# Fitting an antibody to an archaeal TATA-box-binding protein

How does an antibody cover a surface that mixes greasy side chains, proline rings, charges and the polar backbone of a strand? It has to shield the nonpolar parts from water without leaving buried polar groups short of partners. That is the problem posed by this site on an archaeal TATA-box-binding protein.

Target sequence: MVKMIRVNVSITNVSAERFWDARKPIPPIKINTNLNLVAVEKKKEDFLEVPFVLTVNYNPSIAQISMKGRAFVTGNKDEVGKIHKDYKEKKPPPPVIVQSISNVVFVESVLISRTLNIPPPIPLPTIPAKKPSEERPSKLDYTA

Starting antibody Fv: VH: EVTLKESGPALVKPTQTLTLTCTFSGFSLSDLRMGLGWIRQPPGKALEWLANIFLLGLKYYNPSLKNRLTISKDTSKNQVVLTMTNMDPVDTATYYCARALGEKGIVWGQGTMVTVSS VL: DIQMTQSPSSLSASVGDRVTITCLASEDVSDYLAWYQQKPGKAPKLLIYAADNLQSGVPSRFSGSGSGTDYTLTISSLQPEDFATYYCQQQFWNPLTFGGGTKVEIK

Computed backbone of the complex, before any changes:
Amino acid sequence: MVKMIRVNVSITNVSAERFWDARKPIPPIKINTNLNLVAVEKKKEDFLEVPFVLTVNYNPSIAQISMKGRAFVTGNKDEVGKIHKDYKEKKPPPPVIVQSISNVVFVESVLISRTLNIPPPIPLPTIPAKKPSEERPSKLDYTA
Amino acid sequence: EVTLKESGPALVKPTQTLTLTCTFSGFSLSDLRMGLGWIRQPPGKALEWLANIFLLGLKYYNPSLKNRLTISKDTSKNQVVLTMTNMDPVDTATYYCARALGEKGIVWGQGTMVTVSS
Amino acid sequence: DIQMTQSPSSLSASVGDRVTITCLASEDVSDYLAWYQQKPGKAPKLLIYAADNLQSGVPSRFSGSGSGTDYTLTISSLQPEDFATYYCQQQFWNPLTFGGGTKVEIK
């Protein structure tokens, strides 16, 4: 039960495009995912905003997903102050902020990938086959 | 349940670069939004966090070691790789791969002992 | 860096005893505090997360409490399998930091 800060994430812009012909098989691709926290903006003594940008590139020139949003962080004055001071000193924010953003944008990126009929931008879990192994289309290469 | 397994050399000479690989399996899709990272424990001493990489690419490093550490992931192989440069005998430790759960704490691999000596 | 001070550094207790281990953070860690158990030659095992949440599969005799800078792990009735070293860890501030450990020995 975490009580000290609350993080609410809002996506404000989504841009996505498939460049590859949907009727053709997707070639071997490399997926490059980059989440960037643009700033840590102290709005009140107990309130921060953290604008972010997620980009997902499906190389070579298969597709692109871009999402922009803000994390709204509320907490006590000492916590908010320290988070903002750490940012000004080029220190990373508390992991809870990154995880909160990631939880939201991860789900949305999977939904967008399904909409575009492109592979999801996540590692596919390997599970034991219950019977003999079959041909696997796991040529996807996920990088961050 | 997630399974984490460390691999790499048991012996490294001073000044060499250590490369450790963590292979993961058994992740559910809900677990994949978590970070993976590395922690070490010198014999008889406290645990020390080294680095973490989130699924979407953000990397966190222990500031005291940042110039020596590189963390990356290869999702096609279900691997997270740590590279640590300029090894010294004081770096002798058991190195653990770990899944960081944010507020839910850490789930650990079995660890691999790395000895740094001439 | 956030320093985590555990006390005591070691203790001996009998089966059935109530054991209390404390962890003091140098700054408020917002209940982002975990407790681990480590047996010799083994990796640490998560017991408690977010100060007071029992990890799945961990016996109910383990409990966590505290807030801010002061945290406590309690074993309500010590069992022979509980002899181990226990660590606290904060996950709120970077870098993530661990306590020095508390070795629990069974008489």

Every structure and binding outcome here is computed by a predictive model rather than measured. Antibody residues carry HC (heavy chain) or LC (light chain) and are numbered sequentially along each chain, while unprefixed residues belong to the target. Each round modifies the parent, the best design so far.

## The proline-rich loop and the strand edge

Round 1. LC V29 has no lasting target contact, while LC F92 rests against I5 and P94. What do LC V29I and LC F92Y do together?

Prediction: Binding is much weaker, with no reliable pose. The added hydroxyl may suit a nonpolar patch poorly, but the two effects cannot be separated.

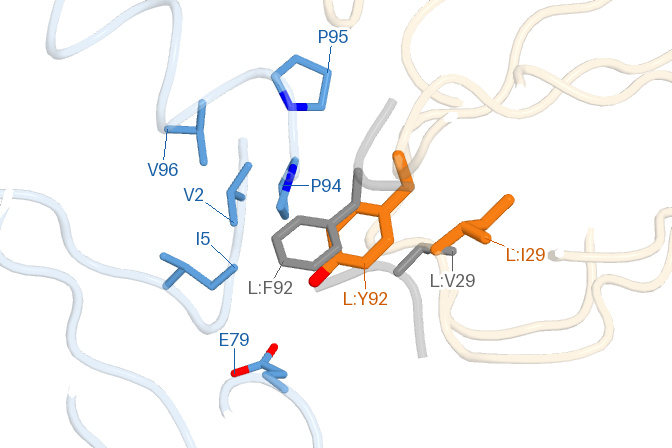
LC V29I and LC F92Y with target I5, P94 and V96; old side chains are gray, new ones orange and target residues blue. Here and below, any dashes link polar atoms that lie close in one sampled model; the text counts only contacts that most of the models share.

Round 2. HC G57 only grazes T33 and A144. How does HC G57F fare?

Prediction: It ranks far lower, and the antibody cannot be placed confidently. A bulky ring may crowd the strand edge.

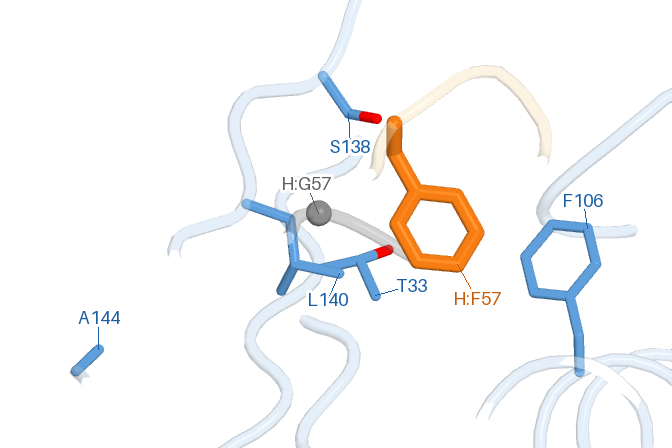
HC G57F with target T33, F106 and A144.

Round 3. LC N94 touches P92 and hydrogen-bonds to the P93 backbone. What if LC N94F is paired with HC G57N, at that same glycine?

Prediction: The pair is strongly beneficial and gives a new parent. HC N57 hydrogen-bonds to N34 and touches A144, while LC F94 covers P92 and P95. HC L56 gains L54 and V105, though HC Y60 loses P95 and its bond to P93. An amide plausibly suits the polar strand edge, and an aromatic face the prolines, but neither earns the credit alone.

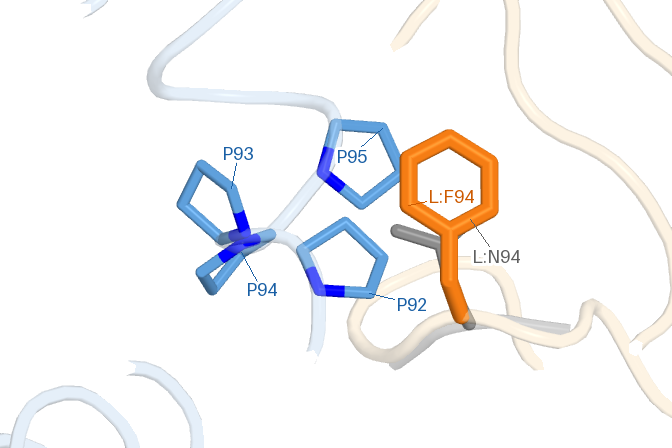
LC N94F with target prolines P92 to P95.

Round 4. With HC N57 now meeting N34 and A144, what does HC N57W do?

Prediction: It is strongly deleterious, leaving no dependable pose. As with phenylalanine, bulk is a likely cause.

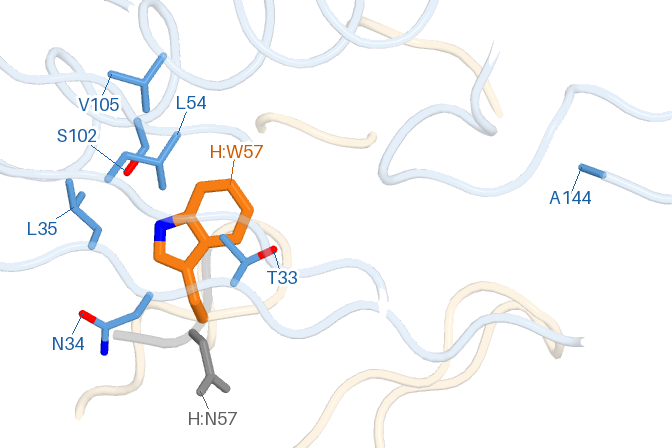
HC N57W with target T33, N34 and L35.

Round 5. HC L36 makes no persistent target contact. Does HC L36I matter?

Prediction: It is neutral, so the parent stays. Isoleucine also remains off the target, which probably explains the tie.

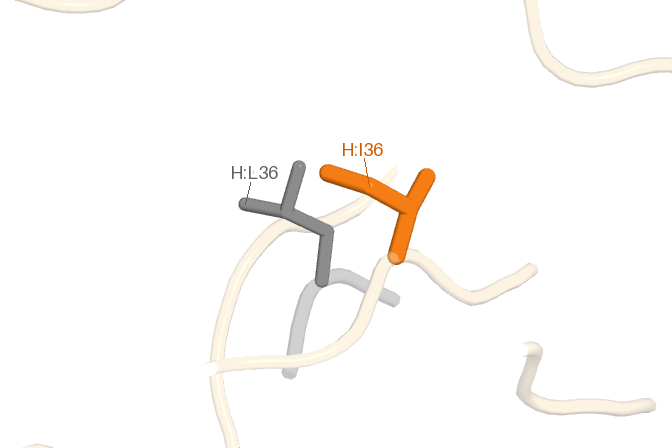
HC L36I, with no target residue close enough to show.

Round 6. What if HC N57M puts a flexible, nonpolar chain in place of the amide bonded to N34?

Prediction: Binding is far weaker. Methionine lies against Y142, T143 and A144 instead, and HC L56 loses its backbone hydrogen bond with L35. Asparagine may help hold this loop along the strand.

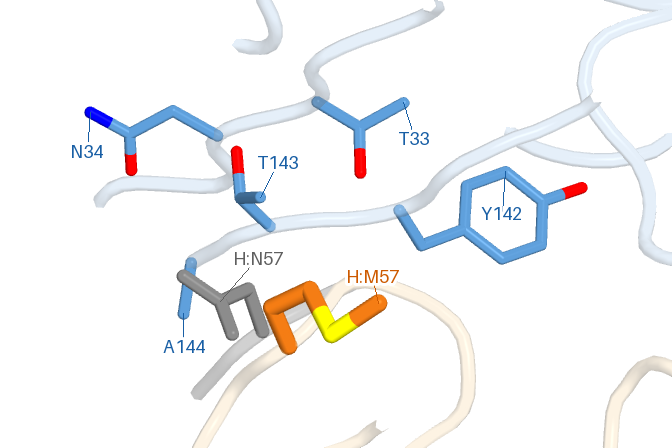
HC N57M with target N34, Y142, T143 and A144.

## The helix face and the light-chain contacts

Round 7. HC R33 lies on N103 and F106, its backbone bonded to Q99, and LC W93 contacts K82, I83 and P94. What follows from HC R33F plus LC W93P?

Prediction: This is a much poorer binder, with an uncertain pose. Proline removes a broad aromatic surface and restricts the backbone, making it a plausible cause.

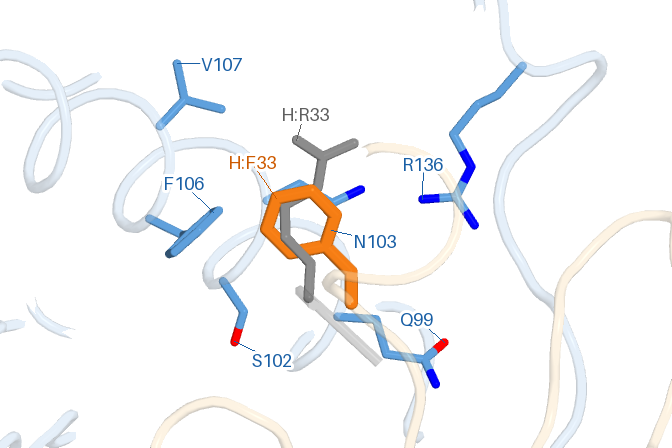
HC R33F with target Q99, N103 and F106.

Round 8. LC D31 just brushes K3. What happens when HC R33F comes with LC D31L instead?

Prediction: The ranking hardly moves, and neither substitution is kept. HC F33 retains arginine's contacts and adds V107, while LC L31 reaches V2 and M4. Lost contacts with A144 and P123 may offset these gains. The tie points toward LC W93P as the trouble in round 7, without isolating it.

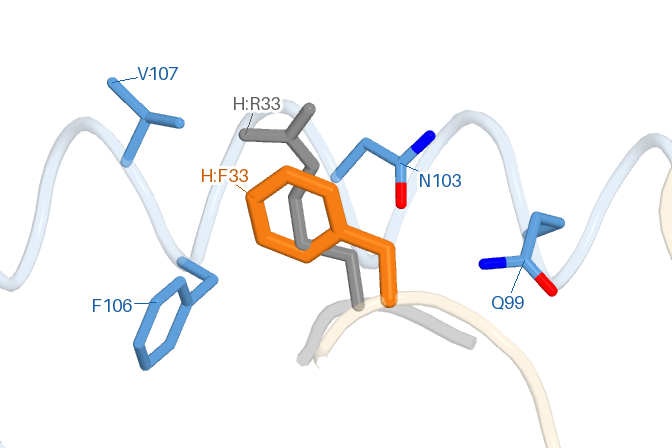
HC R33F with target N103, F106 and V107.

Round 9. LC F94 sits on P92 and P95. How does LC F94L compare?

Prediction: It ranks lower. Leucine still touches both prolines, but HC L56 loses V105, so a change in fit may spread across the interface.

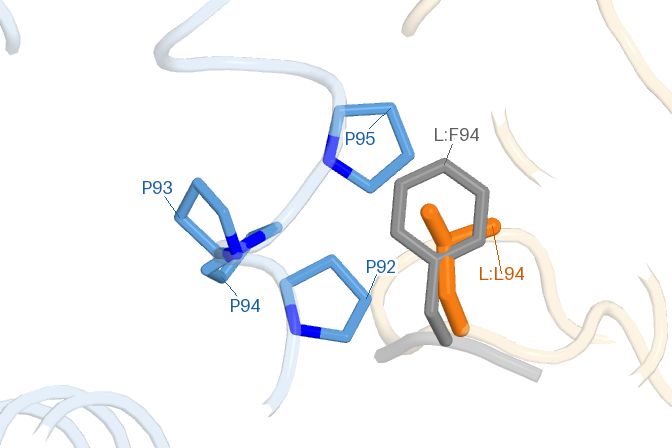
LC F94L with target prolines P92 to P95.

Round 10. And LC F94V, against the same prolines?

Prediction: Binding is about unchanged, and phenylalanine stays. Valine keeps both contacts, HC Y60 regains P95 and its P93 bond, and HC L101 reaches P95. Neighbours may compensate, since size alone cannot explain why valine outranks leucine.

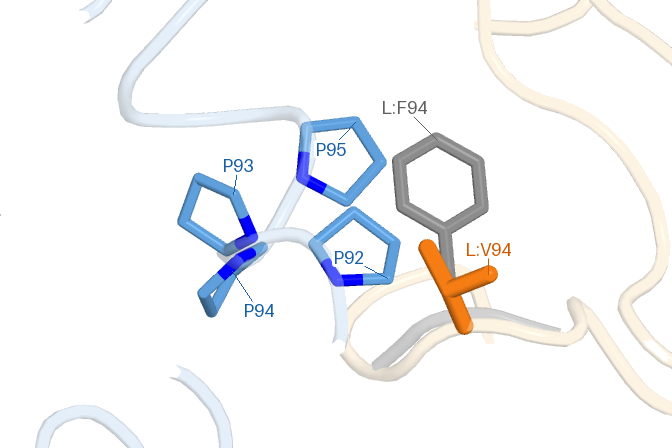
LC F94V with target prolines P92 to P95.

Round 11. In this parent, LC F92 nestles against I5, P94 and V96. What is the effect of LC F92N?

Prediction: It is highly deleterious. Asparagine only skims E79, P94 and P95, and HC L56 loses V105. A small amide is probably a poor cover for this nonpolar patch.

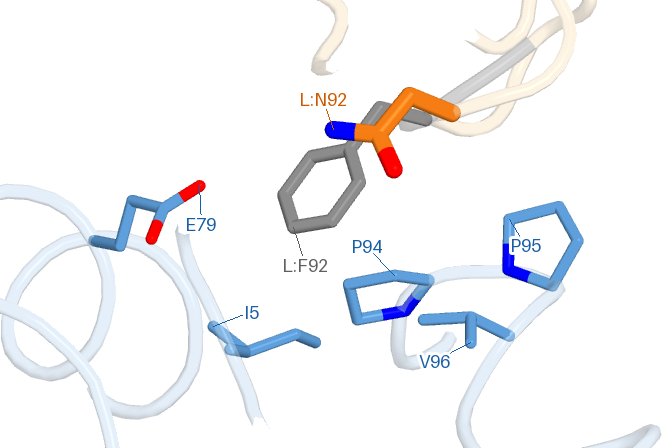
LC F92N with target I5, P94 and V96.

## CDR-H2 between helix and strand

Round 12. HC Y60 contacts P92 and V98, while LC S30 hydrogen-bonds to E79 and the K3 backbone. How do HC Y60A and LC S30N fare together?

Prediction: Binding is weaker. The pose shifts, HC A60 keeps only P92, and LC N30 keeps only E79. Either loss could outweigh a new salt bridge between LC D1 and K91.

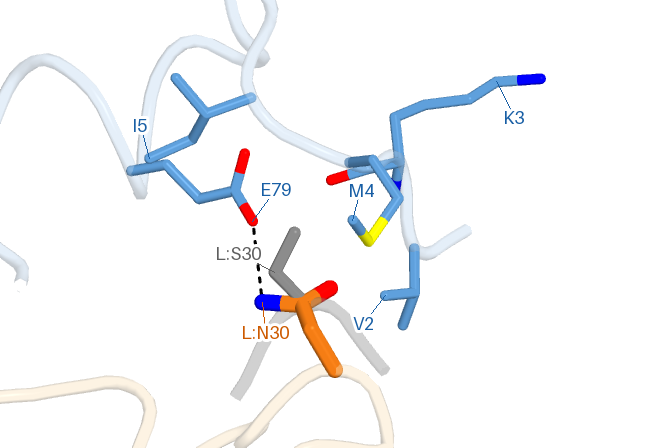
LC S30N with target K3 and E79.

Round 13. HC F54 leans on V98. What does adding a hydroxyl through HC F54Y do?

Prediction: The variant ranks higher and becomes the parent. Tyrosine touches Q99 as well as V98, although HC T75 lets go of Y142. A ring with a polar tip may suit this mixed stretch of helix, even with no new hydrogen bond evident.

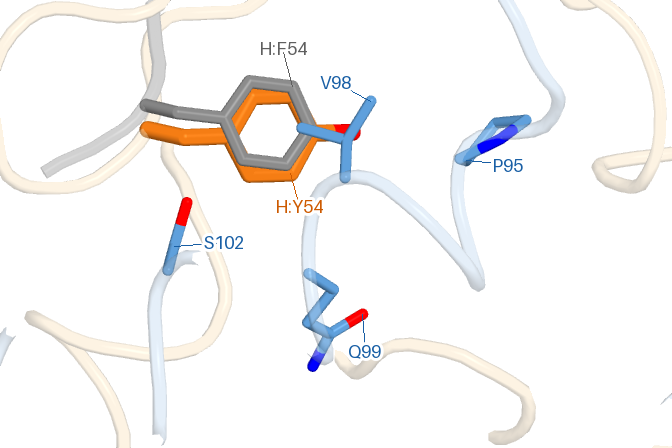
HC F54Y with target V98 and Q99.

Round 14. HC Y60 still rests on P92 and V98. What about HC Y60V?

Prediction: The substitution is beneficial and is carried forward. Valine keeps both contacts, HC L56 gains P121 and a backbone bond to T33, and LC D1 pairs with K91. LC D28 no longer sits near the like-charged E79, though LC S30 loses its bond there. A compact side chain may let the antibody settle better while still reaching V98, which alanine misses.

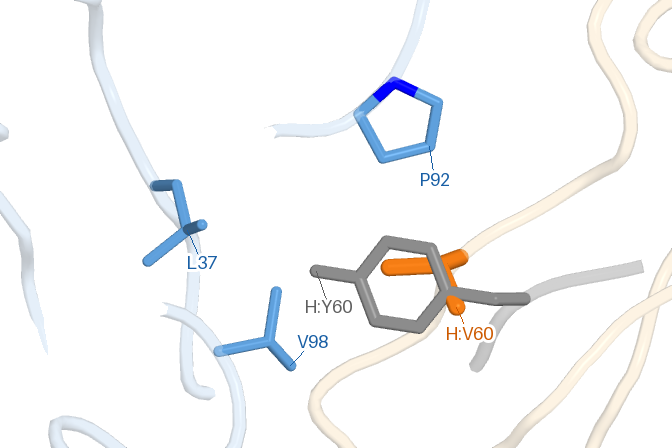
HC Y60V with target L37, P92 and V98.

Round 15. HC Y61 makes only glancing contact with P92. What happens when HC Y61G removes its side chain?

Prediction: Binding is much the same, and the parent stands. Contact with P92 remains marginal, suggesting that the ring contributes little.

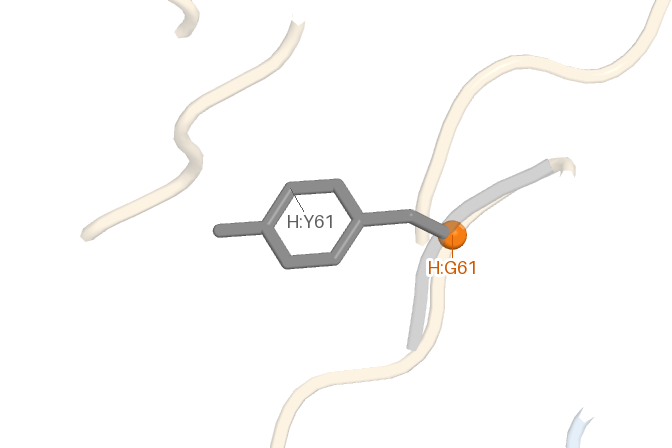
HC Y61G, with no target residue close enough to show.

Round 16. How does HC Y61V fare in place of that same tyrosine?

Prediction: It is neutral too, and is not kept. Valine scarcely reaches P92, consistent with a peripheral position.

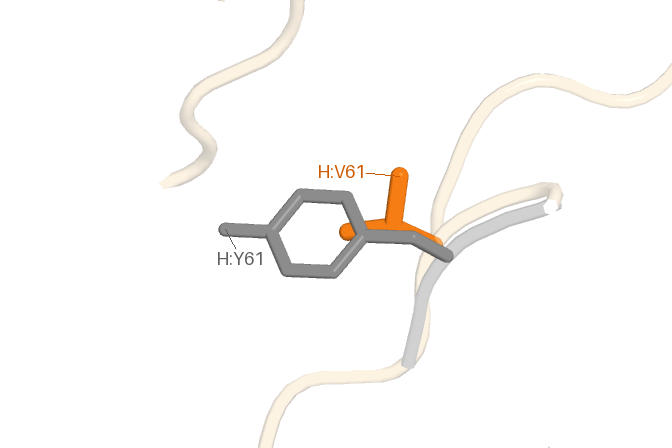
HC Y61V, with no target residue close enough to show.

Round 17. HC L56 is surrounded by T33, L35, L54, V105, F106, P121 and I122, with its backbone bonded to T33 and L35. What does HC L56W do?

Prediction: It is a far poorer binder. Tryptophan keeps those neighbours and hydrogen-bonds to S102, but its backbone bond to T33 disappears. HC N57 also loses its bonds to T33, and HC Y54 loses Q99. The larger ring probably pushes the loop out of alignment.

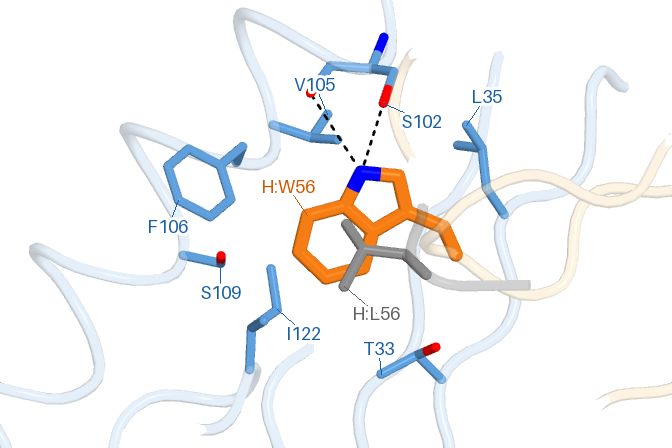
HC L56W with target T33, L35, S102 and V105.

## What this surface asks of a binder

The best design comes from round 14 and carries HC F54Y, HC G57N, HC Y60V and LC N94F. It ranks far above the start, with a confidently modelled interface.

Best design: VH: EVTLKESGPALVKPTQTLTLTCTFSGFSLSDLRMGLGWIRQPPGKALEWLANIYLLNLKVYNPSLKNRLTISKDTSKNQVVLTMTNMDPVDTATYYCARALGEKGIVWGQGTMVTVSS VL: DIQMTQSPSSLSASVGDRVTITCLASEDVSDYLAWYQQKPGKAPKLLIYAADNLQSGVPSRFSGSGSGTDYTLTISSLQPEDFATYYCQQQFWFPLTFGGGTKVEIK

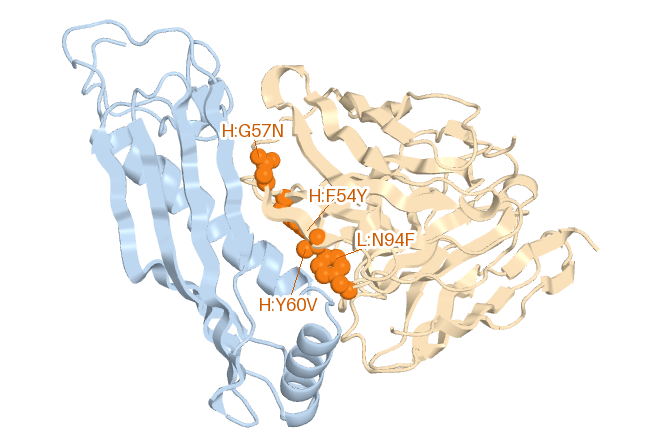
The final complex, with the target pale blue, the antibody pale orange and side chains that differ from the start as orange spheres.

Between strand and helix, the predictions favor leucine at HC 56, filling the nonpolar pocket while its backbone pairs with L35, and asparagine at HC 57, bonded to T33 in the best design. Around V98, they favor tyrosine at HC 54 and compact valine at HC 60.

On the light chain, they favor nonpolar cover for the proline-rich loop and its surroundings: phenylalanine at LC 92, phenylalanine or valine at LC 94, and probably tryptophan at LC 93. HC 36 and HC 61 tolerate the substitutions tried.

The predictions argue against large hydrophobic residues at HC 57, tryptophan at HC 56, asparagine at LC 92 and leucine at LC 94. Extra bulk appears to be a poor trade when it costs the hydrogen bonds along the target's strand.